How does a binder hold on to a patch where greasy side chains sit among charged and polar ones? It has to cover the first kind without stranding the second away from water. That was the problem posed by this site on a bacterial DUF1905 domain-containing protein, and the binder was a nanobody of 121 residues. Every structure and every effect on binding described here came from computation, with no experiment behind it.

The target sequence was: VLKMPQVVCSVGEIFPGMHCLWVPDETVNSFGKQKRVIATAAKLQWHCAFNKSKTHGYYIYLNKEKFKELNLKNGSKIKIDFKADTTDLQ

The starting nanobody was: QVQLQESGGGLVQAGGSLRLSCAASGRTYGIDRMGWFRQAPGTEREFVAAIDWEDGDPYYADSVKGRFTISIDKAKNTVYLQMNSLKPEDTAVYYCAAVTIRDGQPVYGYWGQGTQVTVSS

Residues are numbered sequentially along each chain, not by an antibody scheme. In the starting model, the binder's framework residues Phe37 and Phe47 lay against target Phe15. Its three binding loops, CDR1 to CDR3, all reached the target, with Asp52 and Asp57 of CDR2 forming salt bridges to target Lys64. Each round began from the best design so far, which I'll call the baseline.

Round one changed tyrosine 108 to lysine and glycine 109 to serine in CDR3, and the predicted complex was looser than the baseline's. The tyrosine had rested against target Arg36, while the glycine had grazed target Tyr61. The variant could not be placed reliably. A lysine might have repelled that arginine, but the two mutations were not separated.

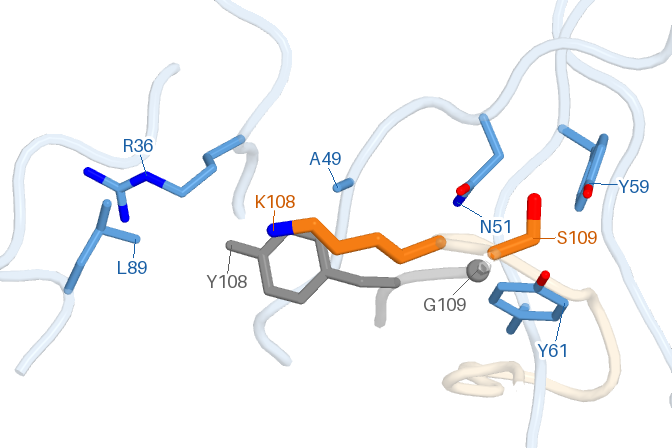
Tyrosine 108 to lysine and glycine 109 to serine, laid onto the earlier pose near target Arg36 and Tyr61, with old side chains gray, new ones orange and target residues blue. These views use one predicted model apiece and draw its polar contacts as dashes; some don't hold up in repeat predictions, and the text doesn't count them.

Round two, arginine 33 to leucine in CDR1 with aspartate 52 to glutamate in CDR2, was expected to weaken binding. The arginine had touched target Met18 and hydrogen-bonded to the backbone of target Gly17, a bond leucine's side chain cannot make. Glutamate kept the charge that paired with target Lys64 but lengthened the reach. With no dependable structure, either could have been responsible.

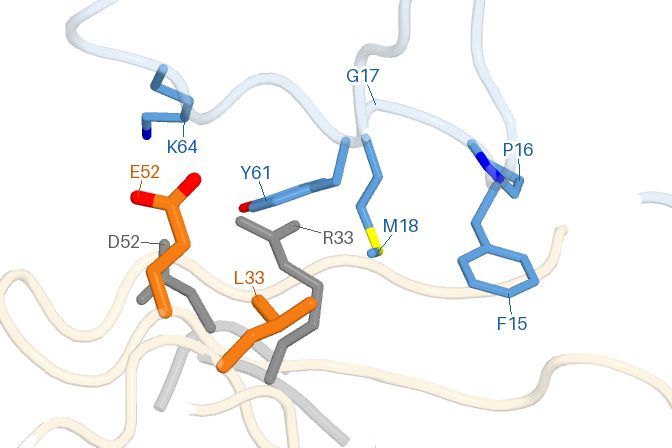
Arginine 33 to leucine and aspartate 52 to glutamate, with target Gly17, Met18 and Lys64.

Round three took tyrosine 108 to glutamine, and the predicted consequence for complex formation was a loss. Again no clear binding arrangement emerged. This mutation came alone, so it suggested that the starting pose benefited from a flat aromatic ring against target Arg36.

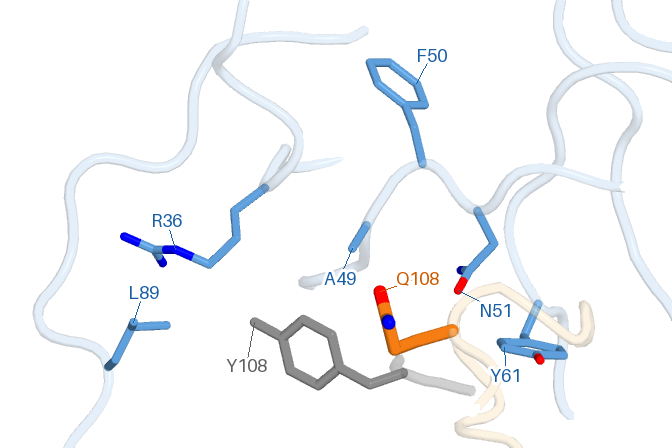
Tyrosine 108 to glutamine, laid onto the earlier pose near target Arg36, Ala49 and Asn51.

In round four, glycine 104 to aspartate and proline 106 to phenylalanine, both in CDR3, were predicted to enhance affinity. The glycine had only brushed target Asn63. The aspartate formed a salt bridge with target Arg36 and met His47 and Cys48, though near the like charge of target Asp85. The proline had lain against target Tyr61 and Asn63, whereas the phenylalanine skimmed target Ala49, Phe50 and Asn51. The binder also shifted, bringing its Val107 onto target Asn51 and its Tyr108 onto target Phe15. Neither mutation could be credited alone, and both entered the baseline.

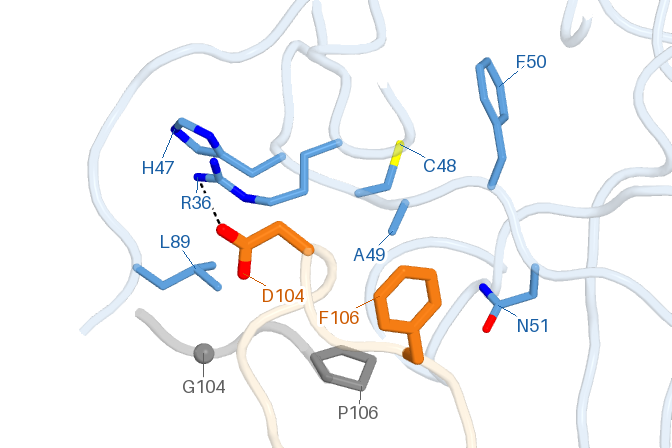
Glycine 104 to aspartate and proline 106 to phenylalanine, with the old binder laid onto the new pose near target Arg36, His47 and Ala49.

Round five, threonine 100 to glutamate and isoleucine 101 to valine in CDR3, appeared highly beneficial to predicted binding. Neither old residue had held a lasting contact, nor did the glutamate, but the valine settled against target Tyr61 as the pose moved again. Binder Asp32 gained target Met18, while binder Arg33 reached target Phe15 and hydrogen-bonded to the backbone of Pro16. In exchange, the binder lost links from Asp32 to target Tyr61, Glu44 to target Lys54, and Phe47 to target Phe15. The gain may have come from this overall reseating. Both mutations were carried forward.

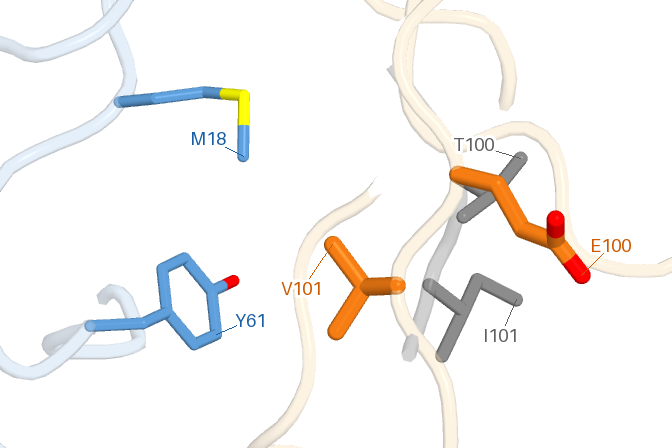
Threonine 100 to glutamate and isoleucine 101 to valine, with the old binder laid onto the new pose near target Met18 and Tyr61.

Round six combined arginine 33 to tyrosine with aspartate 104 to glycine, and the modelled complex was likely far looser than the baseline's. The arginine had engaged target Phe15, Pro16 and Met18, and the aspartate by now hydrogen-bonded to target Asn63. The variant gave no trustworthy pose, so this round alone could not say which change mattered.

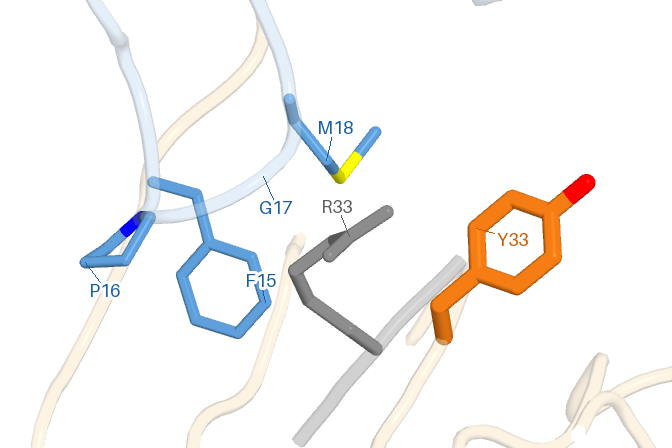
Arginine 33 to tyrosine, with target Phe15, Pro16 and Met18.

In round seven, valine 107 to phenylalanine in CDR3 was expected to weaken binding severely. The valine had nestled among target Ile14, Asn51, Tyr59 and Tyr61, its backbone hydrogen-bonded to that asparagine. No reliable structure emerged, but a phenyl ring was plausibly too large for the space.

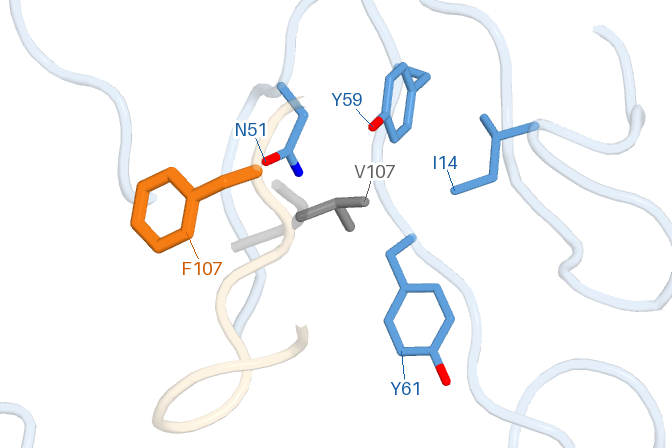
Valine 107 to phenylalanine, laid onto the earlier pose among target Ile14, Asn51, Tyr59 and Tyr61.

Round eight changed aspartate 104 to serine, with essentially no computed consequence for complex formation. The hydrogen bond and packing with target Asn63 disappeared, and the serine merely grazed target Tyr61. Perhaps that bond was worth little more than the bonds to water it replaced. The baseline stood.

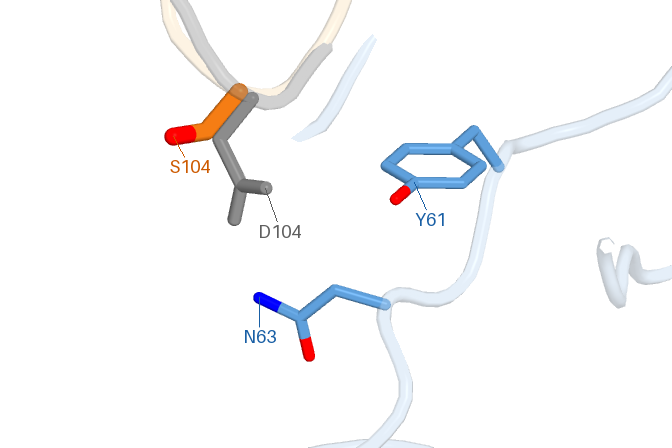
Aspartate 104 to serine, with target Tyr61 and Asn63.

In round nine, aspartate 104 to glycine on its own was predicted to preserve affinity. Glycine likewise gave up target Asn63 for a glancing touch on Tyr61, so this side chain seemed dispensable, although the baseline kept it. That pointed to the tyrosine at binder position 33 as the likely trouble in round six.

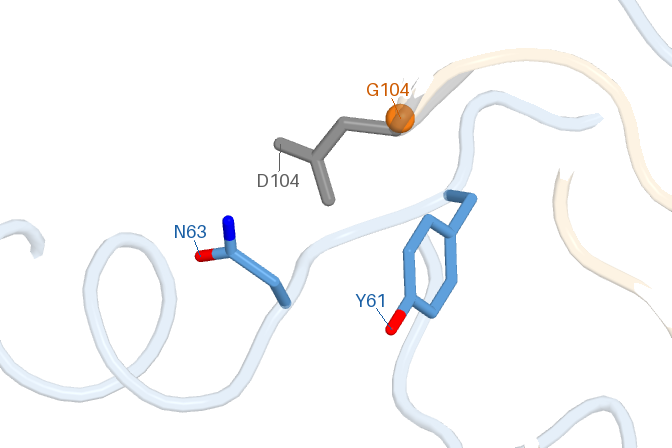
Aspartate 104 to glycine, with target Tyr61 and Asn63.

Round ten, valine 107 to leucine, appeared highly detrimental to modelled binding. The valine's seat among target Ile14, Asn51, Tyr59 and Tyr61 gave way to no convincing pose at all. Leucine is also hydrophobic, but it is a carbon larger and branches farther from the backbone, so shape seemed to matter here beyond greasiness.

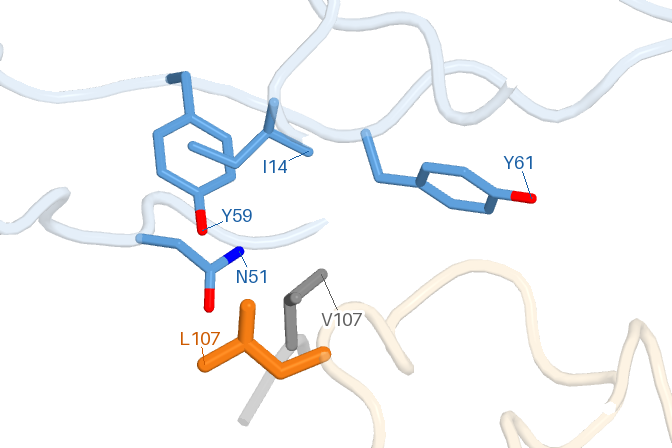
Valine 107 to leucine, with target Ile14, Asn51, Tyr59 and Tyr61.

In round eleven, the variant with arginine 33 to proline and valine 107 to alanine was computed to bind less tightly than the baseline. It adopted a different pose. The proline lay against target Met18 and Tyr61, without the arginine's hydrogen bond, and the alanine kept only packing on target Asn51. Alanine may have underfilled the valine's space, but proline's constraint on the backbone could also have contributed.

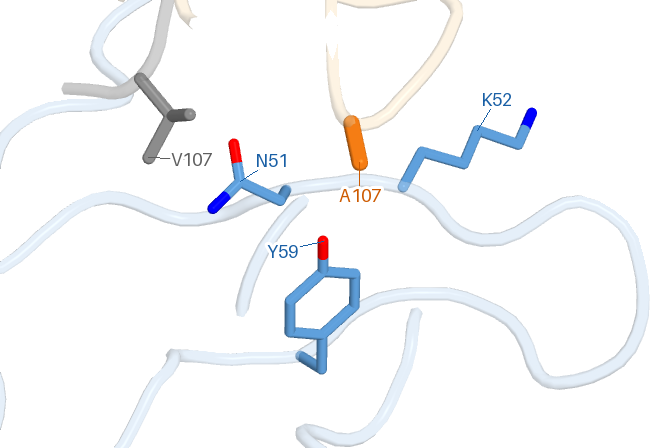
Valine 107 to alanine, with the old binder laid onto the new pose near target Asn51, Lys52 and Tyr59.

Round twelve took arginine 33 to serine, and the predicted complex was tighter than the baseline's. Serine lost the hydrogen bond to the backbone of target Pro16 but still touched target Phe15 and Met18, and binder Ala50 now met that proline. A small side chain may have let the surfaces close together, without the bulk of leucine or tyrosine or the rigidity of proline. The serine joined the baseline.

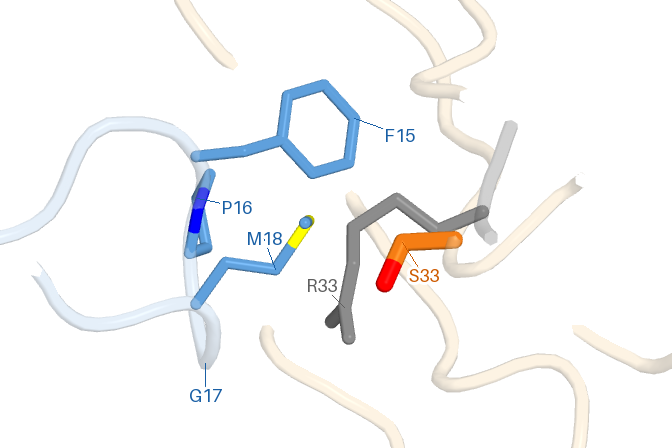
Arginine 33 to serine, with target Phe15, Pro16 and Met18.

In round thirteen, glycine 35 to serine in CDR1 was expected to weaken binding greatly. The glycine had only just reached target Phe15, and the serine found no stable partner. Although binder Val107 gained target Met18, binder Ser33 lost target Phe15 and Met18, and binder Ala50 lost target Pro16. The glycine's value probably lay in the room it left.

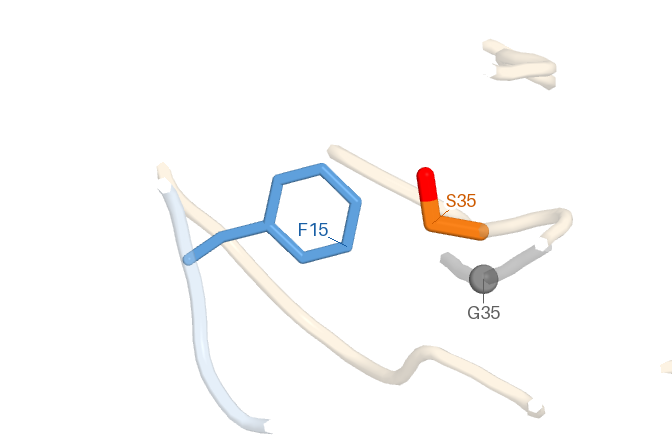
Glycine 35 to serine, with target Phe15.

Round fourteen paired tyrosine 29 to phenylalanine in CDR1 with aspartate 57 to serine in CDR2, and made no real difference to predicted complex formation. Neither ring at position 29 engaged the target. The aspartate by now made only marginal contact with target Lys64, so the serine, which made none, apparently sacrificed little. Neither mutation was kept.

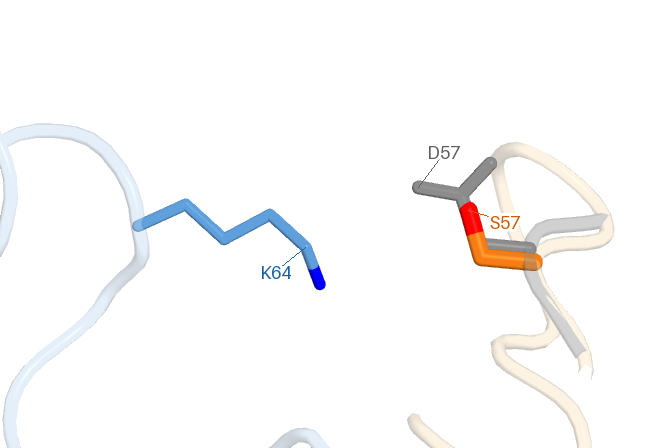
Aspartate 57 to serine, with target Lys64.

In round fifteen, aspartate 32 to valine in CDR1 and valine 107 to tyrosine were predicted to reduce affinity sharply. The new valine stayed against target Met18 but lacked the hydrogen bond to target Tyr61, which the aspartate had regained. The tyrosine kept the backbone bond to target Asn51, yet traded packing on target Asn51 and Tyr61 for Met18, and binder Ala50 left target Pro16. This fitted the earlier trouble with bulk at 107, without isolating it.

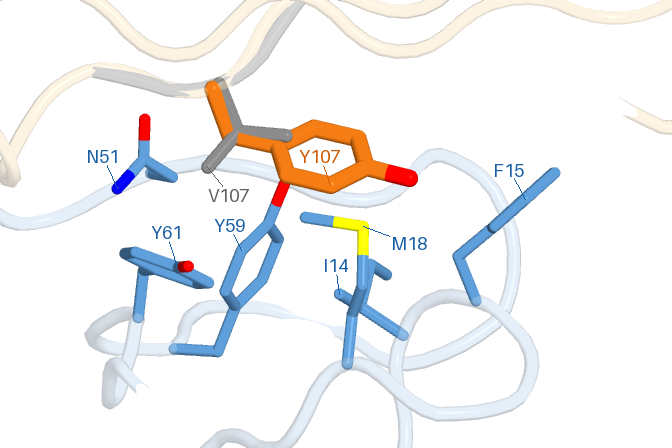
Valine 107 to tyrosine, with target Ile14, Met18, Asn51, Tyr59 and Tyr61.

Round sixteen, aspartate 32 to tyrosine, appeared detrimental to computed binding. Locally it looked attractive, replacing the bond to target Tyr61 with one to the backbone of Gly17 and lying against target Met18 and Tyr61. Binder Val107 also gained that methionine. But the binder's Ser33, Ala50 and Ala97 lost target Met18, Pro16 and Phe15 respectively, suggesting that the ring made its contacts at its neighbours' expense.

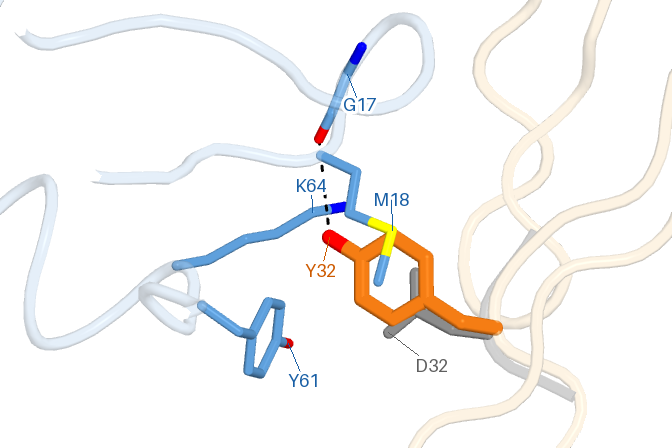
Aspartate 32 to tyrosine, with target Gly17, Met18 and Tyr61.

In round seventeen, the variant with aspartate 57 to serine and tyrosine 108 to arginine was predicted to bind about as tightly as the baseline, and was not adopted. The serine again gave up only a faint touch on target Lys64. Neither tyrosine nor arginine at 108 held the target steadily, which probably explained why a position sensitive in the starting pose had become tolerant.

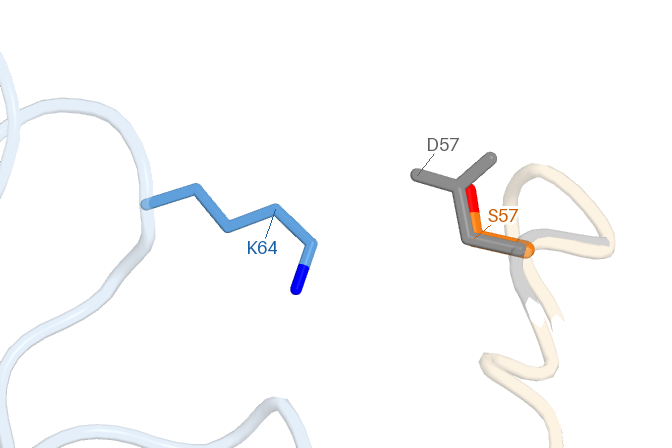
Aspartate 57 to serine, near target Lys64.

Round eighteen changed glycine 30 to asparagine in CDR1 and glycine 109 to threonine in CDR3, and the modelled complex was likely no tighter or looser than the baseline's. Neither position had a persistent target contact before or after, so the added atoms presumably had nothing to grip or disturb. The baseline stayed.

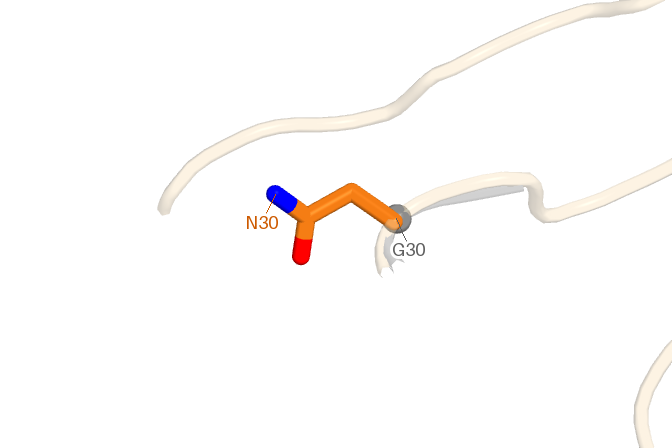
Glycine 30 to asparagine, with no target residue close enough to draw.

The best design overall was therefore the one from round twelve, with a confidently modelled interface and far better predicted binding than the start. It carried arginine 33 to serine, threonine 100 to glutamate, isoleucine 101 to valine, glycine 104 to aspartate and proline 106 to phenylalanine.

Its sequence was: QVQLQESGGGLVQAGGSLRLSCAASGRTYGIDSMGWFRQAPGTEREFVAAIDWEDGDPYYADSVKGRFTISIDKAKNTVYLQMNSLKPEDTAVYYCAAVEVRDDQFVYGYWGQGTQVTVSS

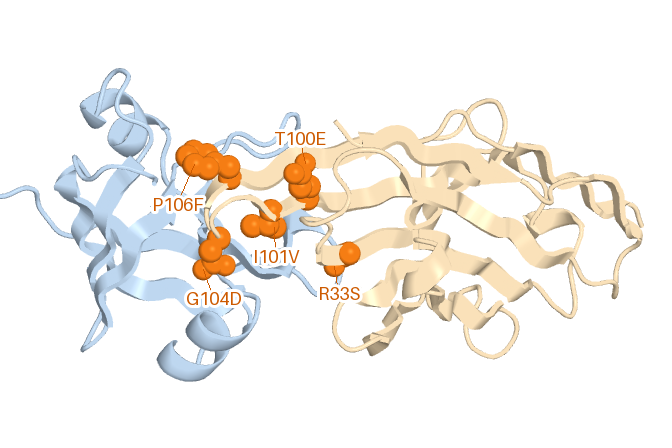
The whole final complex, with the target pale blue, the binder pale orange and side chains that differ from the start as orange spheres.

So what did this target want? The predictions favored a close fit around its Phe15, Pro16 and Met18, built from the binder's small Ser33, Gly35, Ala50 and Ala97 and its hydrophobic Phe37, Phe47 and Val99. They favored a compact valine at binder position 107, among target Ile14, Asn51, Tyr59 and Tyr61, and an aspartate at 32 that could hydrogen-bond to target Tyr61. The best model also set binder Val101 against target Tyr61, binder Phe106 against target Arg36, Ala49 and Leu89, and binder Asp52 and Asp55 opposite target Lys64, though none of these was tested alone.

Binder positions 29, 30, 57, 104, 108 and 109 tolerated the substitutions tried once the pose had settled. What the predictions warned against was bulk where the fit was already close: anything larger than valine at 107, an aromatic ring at 32 or probably at 33, and even a serine in place of glycine at 35.